Researcher: The target is the acyl-CoA thioesterase YigI from Hyphomicrobiales: MTAPFDPAAAGWETVDMSEFMDLIGPVWQRADAAGLLHGLVVEGKHRNRNGVVHGGVMATLLDMALGRVAAEAQGGRRQATISLDLQFLAPVETGEFLVAEGRVVRATRSILFMQGTLRVEDRVCAVGQGVWKILGT

The starting binder is a nanobody: QVQLVESGGGLVQPGGSLRLSCAASGFTLSENIVTWVRQAPGKGPEWIAVIGQLGGTLRTDSTKGRFTISRDNAKNTLYLQMTSLKPEDTALYYCAKKKDLLTLKFYRGPGTQVTVSS

Predicted complex (target, then binder):
Amino acid sequence: MTAPFDPAAAGWETVDMSEFMDLIGPVWQRADAAGLLHGLVVEGKHRNRNGVVHGGVMATLLDMALGRVAAEAQGGRRQATISLDLQFLAPVETGEFLVAEGRVVRATRSILFMQGTLRVEDRVCAVGQGVWKILGT
Amino acid sequence: QVQLVESGGGLVQPGGSLRLSCAASGFTLSENIVTWVRQAPGKGPEWIAVIGQLGGTLRTDSTKGRFTISRDNAKNTLYLQMTSLKPEDTALYYCAKKKDLLTLKFYRGPGTQVTVSS
Repeated sequence: MTAPFDPAAAGWETVDMSEFMDLIGPVWQRADAAGLLHGLVVEGKHRNRNGVVHGGVMATLLDMALGRVAAEAQGGRRQATISLDLQFLAPVETGEFLVAEGRVVRATRSILFMQGTLRVEDRVCAVGQGVWKILGT
Repeated sequence: QVQLVESGGGLVQPGGSLRLSCAASGFTLSENIVTWVRQAPGKGPEWIAVIGQLGGTLRTDSTKGRFTISRDNAKNTLYLQMTSLKPEDTALYYCAKKKDLLTLKFYRGPGTQVTVSS
């Protein structure tokens, strides 16, 4: 009926990723007043048996998004996820644009404590928190 | 109480430079994502640059690298260095910080007007 949301027309650009993220993607990014945001247009491949987005897809998007926000906060240094906990608050439907936003709660020399949300427009669909290790290179 | 107060705007000729300041109180700049936004007459707000909690910066492509965000943590003050100004840069410039992760709301200041005209 209506045309699906087009992130490129709204100023988003694809994230240059490969391997696992090709299966999930494309993932989009946009910097704005809330910082570096990441988004995913939900497609049929993302659905669970109930026809809504699989919780694992939501976890994957938030994990990647918080990792990239953490990397940006640390000047682009690489990091790895130590933990990520999510609470799923609302279902997400095919065709919706799922957006991840994150922030640093606390940073030590080698550890970042992160919080984030997944939303569709004004509807918060998940919240999460986790810990990332800054890789010593 | 969170407050953001901008200054440094004014009338400038094309090709000129300005440095905008944003004095913050009620929160620590270095512990927050803080941003410069502009709004031209009859247009929606446009983010310009953001500085993150650990000092990383991002800038909008539309200013083509002419604007640089920075901060002075000792003064709790945010800056926007603007160069090579063009008439298209005429707008109200304000700083903002996200209120929290659960809403799309921001604290912002009243803004400072930048007018680029010959």

How does it sit?

Modeller: The structures and binding effects are all computed rather than measured, and may be mistaken. Numbering is sequential along each chain.

The binder's Thr35, Trp47, Val50 and Phe106 gather around the target's Ala31 to Gly35 stretch, mostly a loop. In CDR2, Gln53, Leu54 and Leu58 reach target strands and the helix bearing Glu72 and Ala73. In CDR3, Leu101 lies across target strands, Lys98 forms a salt bridge with target Glu101, and Leu104 rests against target Arg119 and Asp122.

Researcher: Does mutating glutamine 53 to glutamate and lysine 105 to glutamate strengthen the nanobody's binding?

Modeller: Yes, predicted binding strengthens, and this design becomes the parent for further mutations. Glu53 keeps glutamine's hydrogen bond to the backbone of target Val104 and adds a salt bridge with target Arg103. Binder Leu54 also gains contact with that valine. Position 105 has no steady contact either way, so the charge pair is the likelier cause, though neither mutation is tested alone.

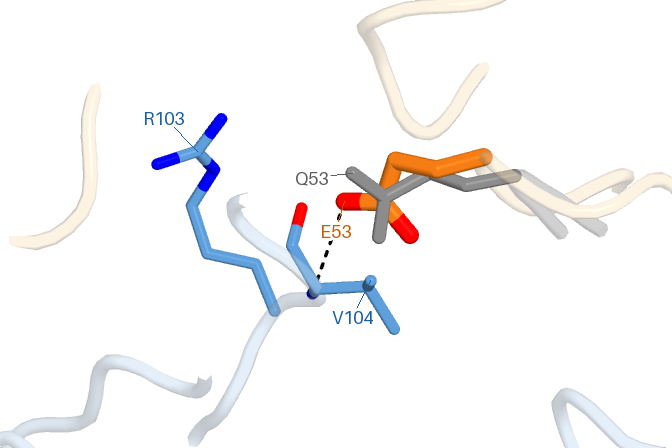
Glutamine 53 to glutamate beside target Arg103 and Val104, with the old side chain gray, the new one orange and target residues blue. Only one of the repeated predictions is pictured each time, with dashes for its possible hydrogen bonds; the text goes by what most predictions agree on, which may be fewer bonds.

Researcher: Estimate whether leucine 101 to phenylalanine improves, impairs or maintains binding.

Modeller: It likely impairs binding severely. Leu101 fits against target residues 101 to 103, Gln115 and Gly116, while its backbone hydrogen-bonds to target Thr117 and Arg119. The mutant has no reliable placement, perhaps because the ring is too bulky to let that backbone approach.

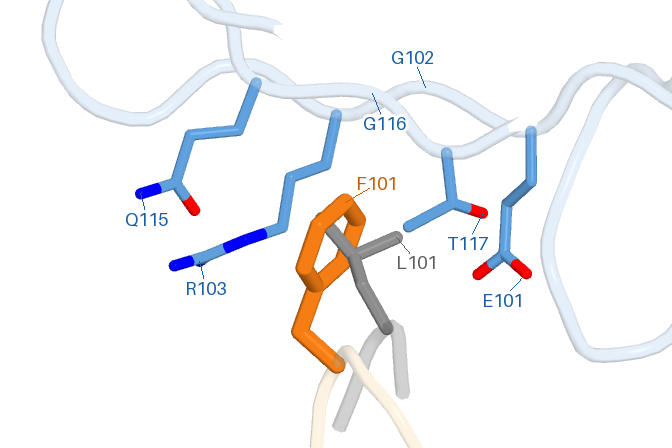
Leucine 101 to phenylalanine near target Glu101, Arg103, Gln115 and Thr117.

Researcher: Should threonine 103 to glutamate with leucine 104 to aspartate go forward?

Modeller: No; the pair is predicted to undermine binding badly. Thr103 only grazes target Arg119, while Leu104 lies against it and target Asp122. No dependable complex emerges. Two acids might seem to suit an arginine, but they remove a hydrophobic side chain and may repel the aspartate.

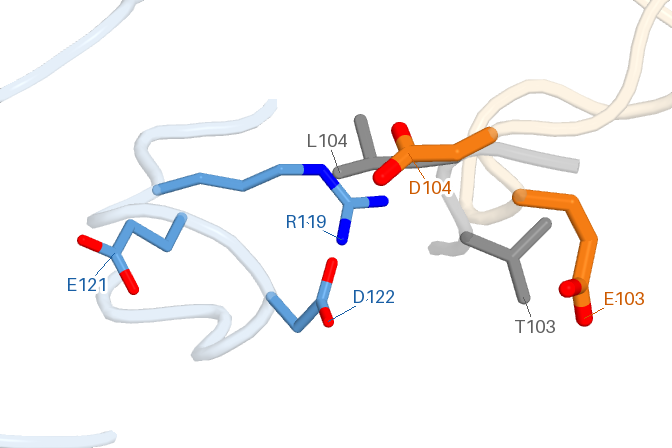
Threonine 103 to glutamate and leucine 104 to aspartate near target Arg119, Glu121 and Asp122.

Researcher: Does threonine 35 to leucine with leucine 58 to isoleucine loosen the binder's hold?

Modeller: Yes, the modelled hold is greatly reduced. In the parent, Thr35 meets target Ala33, and Leu58 meets target Ala31 and Leu36. The mutant cannot be placed with confidence. Extra bulk at 35 or shifted branching at 58 could spoil the fit.

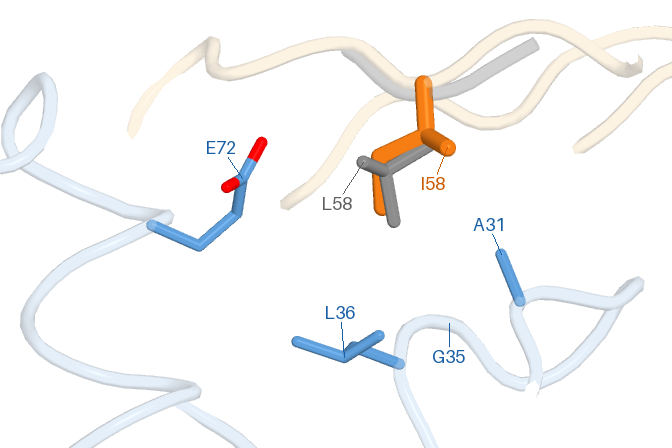
Leucine 58 to isoleucine, overlaid on the parent's pose, near target Ala31, Leu36 and Glu72.

Researcher: Is threonine 57 to asparagine better, worse or a tie?

Modeller: Far worse, by prediction. Thr57 merely brushes target Glu72, yet the mutant finds no convincing position. The contacts do not explain this.

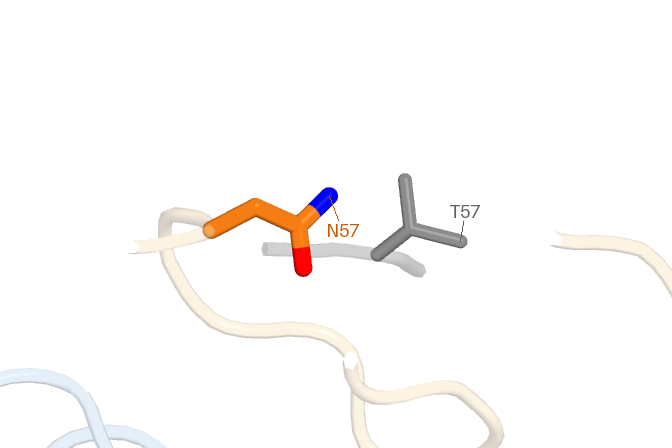
Threonine 57 to asparagine, overlaid on the parent's pose.

Researcher: Summarise the binding consequence of glycine 52 to leucine.

Modeller: Enhanced binding is predicted, making this the parent. Glycine has no steady contact, whereas leucine reaches Glu72 and Ala73 on the target helix, apparently filling vacant space. Binder Gly56 also gains a hydrogen bond with target Ala73, backbone to backbone.

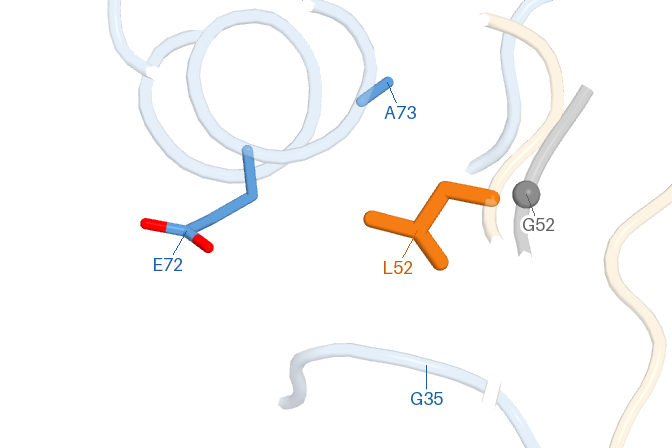
Glycine 52 to leucine near target Gly35, Glu72 and Ala73.

Researcher: Does phenylalanine 106 to histidine strengthen binding?

Modeller: No, computed binding gets weaker. Phe106 covers target Ala33 and Ala34. Histidine touches only Ala33, and binder Trp47 loses its contact with that residue. These methyl groups probably prefer the larger, nonpolar ring.

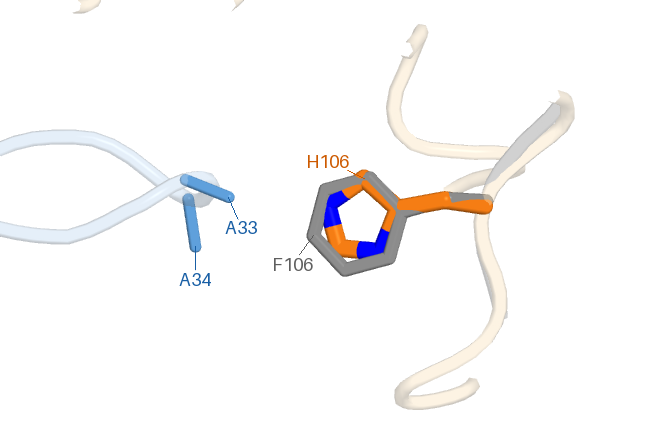
Phenylalanine 106 to histidine beside target Ala33 and Ala34.

Researcher: What is your estimate for glutamate 53 to methionine with leucine 104 to tyrosine?

Modeller: It likely impairs binding greatly. Met53 still touches target Val104 but loses the hydrogen bond to its backbone and the contact with target Arg103. Tyr104 leaves target Arg119 and Asp122 for target Asp32 and Ala34. Its new hydrogen bond to Asp32 apparently cannot make up for the losses.

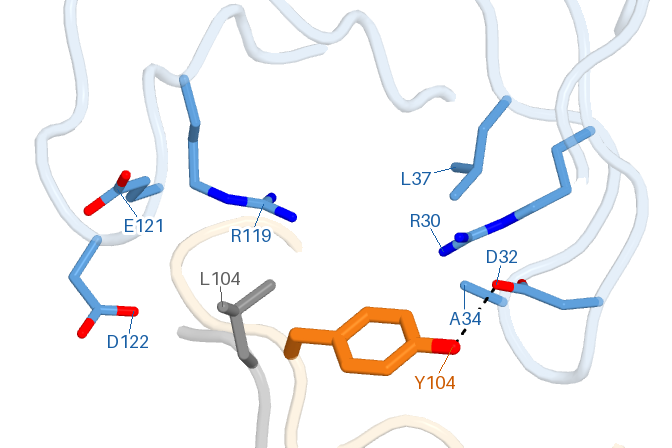
Leucine 104 to tyrosine near target Asp32, Ala34, Arg119 and Asp122.

Researcher: Should leucine 52 to tyrosine with aspartate 100 to serine go forward?

Modeller: Yes; the pair boosts predicted binding and gives the new parent. Tyr52 keeps leucine's helix contacts, adds target Val69 and hydrogen-bonds to the backbone of target Leu36. A ring with a polar tip plausibly suits this spot. Position 100 has no steady contact before or after, but it changes too, and several other contacts shift, so the credit is uncertain.

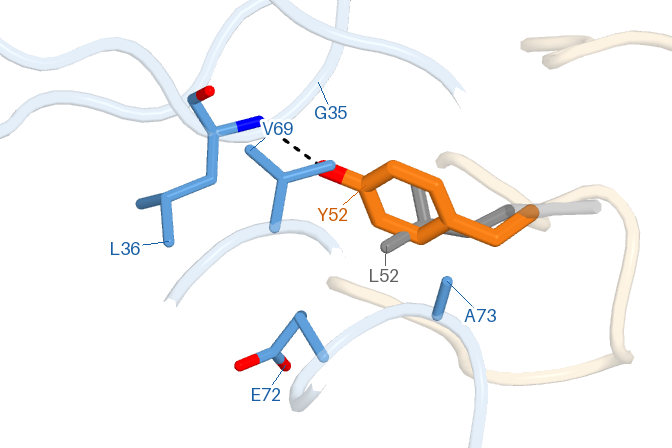
Leucine 52 to tyrosine near target Leu36, Val69, Glu72 and Ala73.

Researcher: Does leucine 54 to phenylalanine with lysine 98 to tyrosine reduce the hold?

Modeller: Yes, the expected hold drops sharply. Leu54 nestles against target Gln74, Val104 and Ala107, and Lys98 pairs with target Glu101. The mutant has no trustworthy pose. Tyrosine cannot keep the salt bridge, and phenylalanine may crowd its site.

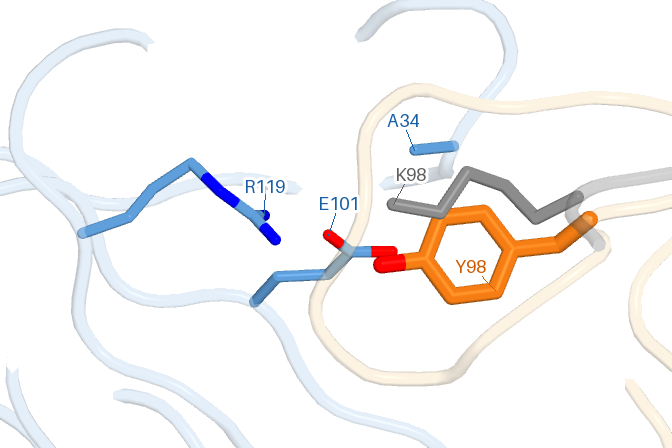
Lysine 98 to tyrosine, overlaid on the parent's pose, near target Ala34, Glu101 and Arg119.

Researcher: Tag leucine 101 to valine with phenylalanine 106 to isoleucine as better, worse or a tie.

Modeller: Worse, by a wide predicted margin. Val101 keeps both backbone hydrogen bonds, trading packing against target Gly116 for Thr117. Ile106 hardly reaches target Ala33, and binder Trp47, Val50 and Leu58 each lose a contact with that loop. The smaller side chains seem to loosen the fit.

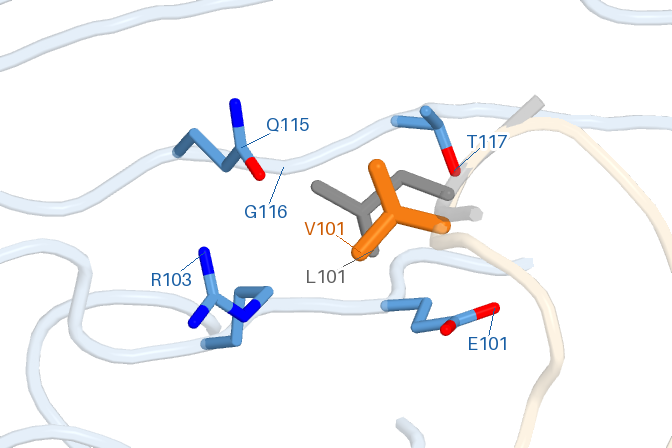
Leucine 101 to valine near target Glu101, Arg103, Gly116 and Thr117.

Researcher: Summarise the effect of tyrosine 52 to methionine with lysine 99 to proline.

Modeller: Reduced binding is predicted. Met52 retains target Glu72 and Ala73 but loses target Val69 and the hydrogen bond to Leu36. Neither residue at 99 makes steady contact, though proline may distort CDR3, since Leu101 loses its backbone bond to target Thr117.

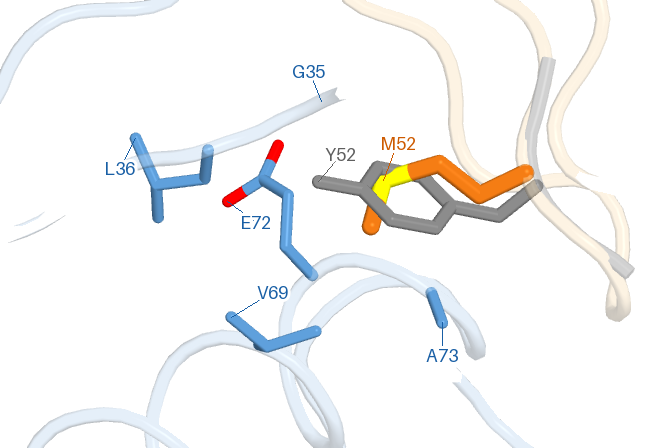
Tyrosine 52 to methionine near target Leu36, Val69, Glu72 and Ala73.

Researcher: Does glutamate 53 to methionine with leucine 104 to isoleucine strengthen binding?

Modeller: No, modelled binding gets much weaker. Ile104 keeps leucine's partners, but Met53 gives up the salt bridge to target Arg103 and the hydrogen bond to target Val104. Binder Glu31 also loses its bond to that arginine. Both Met53 designs fare badly, which suggests glutamate matters, although both also alter position 104.

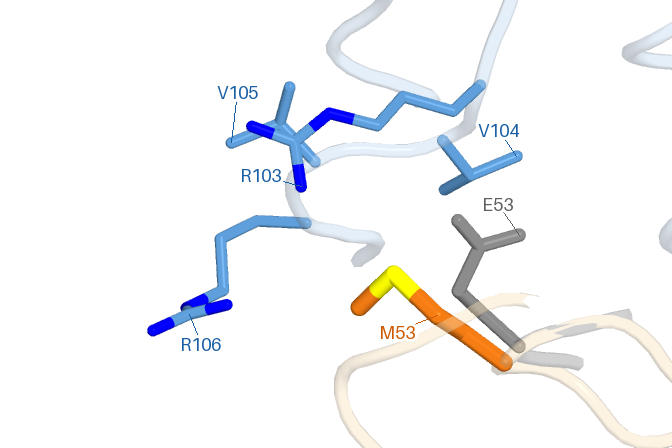
Glutamate 53 to methionine near target Arg103, Val104 and Val105.

Researcher: Would tyrosine 52 to proline with leucine 104 to isoleucine improve, impair or maintain binding?

Modeller: It likely impairs binding heavily. No reliable complex is found. Proline cannot supply tyrosine's reach along the target helix or its hydrogen bond, and may bend CDR2. Ile104 could also contribute, as both designs carrying it do poorly.

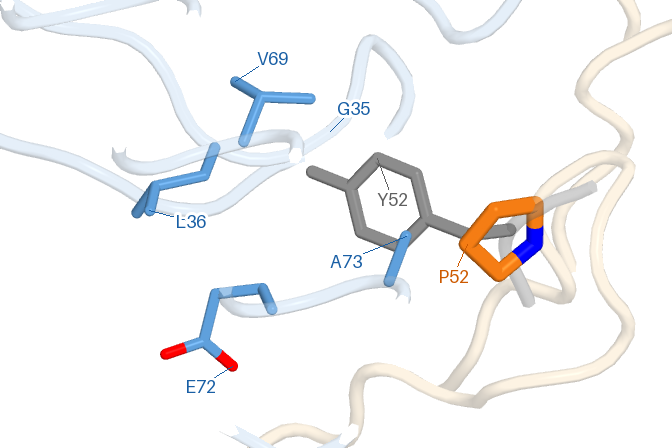
Tyrosine 52 to proline near target Leu36, Val69, Glu72 and Ala73.

Researcher: Should glutamate 31 to aspartate go forward?

Modeller: It is optional; predicted binding is about the same, and the parent keeps Glu31. Either residue bonds to target Arg103 through its own backbone, so side-chain length probably matters little.

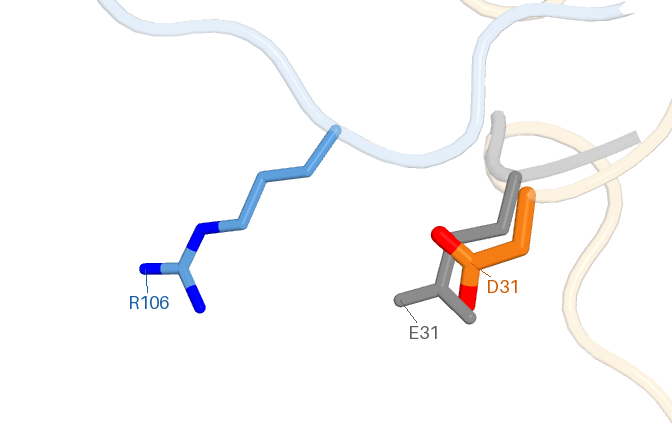
Glutamate 31 to aspartate near target Arg106.

Researcher: Does leucine 58 to histidine with lysine 98 to arginine weaken the hold?

Modeller: Yes, the computed hold is much reduced. Arg98 keeps lysine's contacts, including the salt bridge. His58 hydrogen-bonds to target Glu72 but abandons leucine's packing against it and target Gly35 and Leu36, while neighbouring CDR2 residues also shed contacts. That points toward position 58 without clearing arginine.

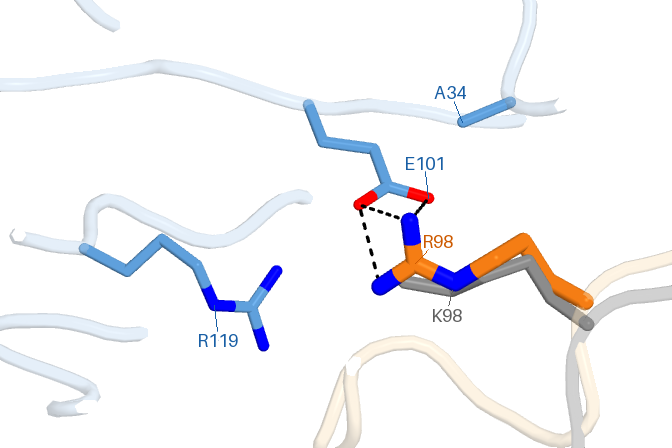
Lysine 98 to arginine near target Ala34, Glu101 and Arg119.

Researcher: Better, worse or a tie for threonine 35 to tyrosine?

Modeller: Much worse in the prediction. Thr35 sits against target Ala33, and the mutant has no credible placement. Together with the Leu35 design, this suggests there is little room here.

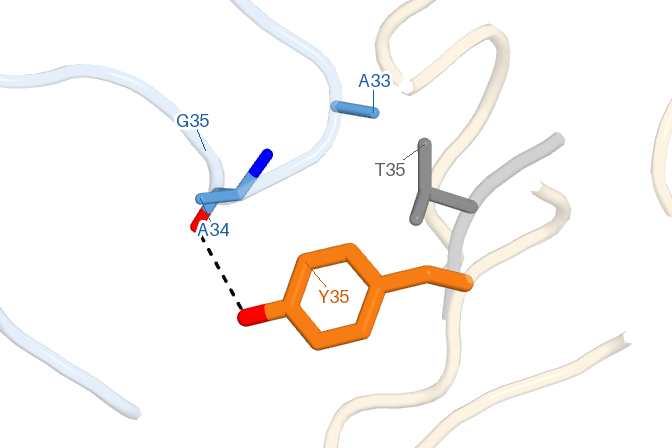
Threonine 35 to tyrosine near target Ala33, Ala34 and Gly35.

Researcher: Summarise the consequence of leucine 54 to asparagine with leucine 101 to serine.

Modeller: Greatly reduced binding is expected. Leu54 lies against target Val104 and Ala107, and Leu101 spans the strands carrying target Arg103 and Gln115. With both made polar the pose is uncertain, probably because hydrophobic packing is lost at one site or both.

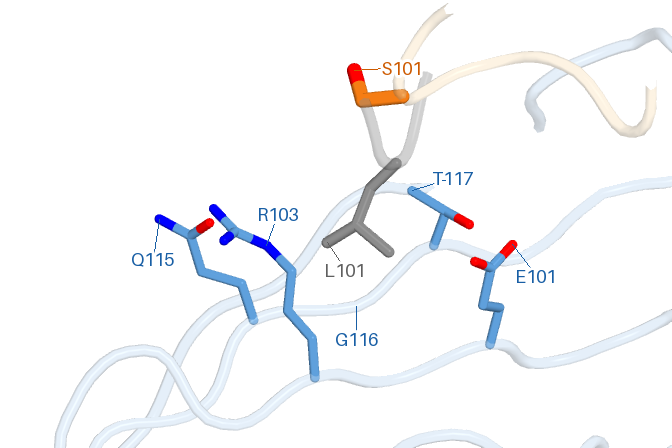
Leucine 101 to serine near target Glu101, Arg103, Gln115 and Gly116.

Researcher: Which design is best overall?

Modeller: The one carrying Tyr52, Glu53, Ser100 and Glu105. It has a confidently modelled interface and is predicted to bind far better than the start.

Its sequence is: QVQLVESGGGLVQPGGSLRLSCAASGFTLSENIVTWVRQAPGKGPEWIAVIYELGGTLRTDSTKGRFTISRDNAKNTLYLQMTSLKPEDTALYYCAKKKSLLTLEFYRGPGTQVTVSS

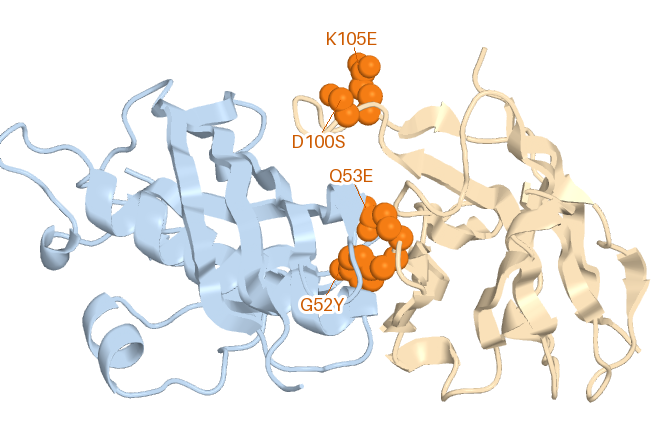
The whole final complex, with the target pale blue, the binder pale orange and side chains that differ from the start as orange spheres.

Researcher: What does this target want from a binder?

Modeller: In CDR2, the predictions favor tyrosine at 52 to cover the target helix and bond to target Leu36, glutamate at 53 for target Arg103 and Val104, and leucines at 54 and 58. In CDR3, they favor leucine at 101 across the strands, leucine at 104 and lysine at 98 opposite target Glu101. The target's alanine-rich loop appears best served by a small Thr35 alongside aromatic Trp47 and Phe106.

They disfavor bulky rings at binder positions 35 and 101, histidine at 106 and, for unclear reasons, asparagine at 57. Removing the acid at 53 or making the interface leucines polar also looks costly, though that evidence comes from paired mutations.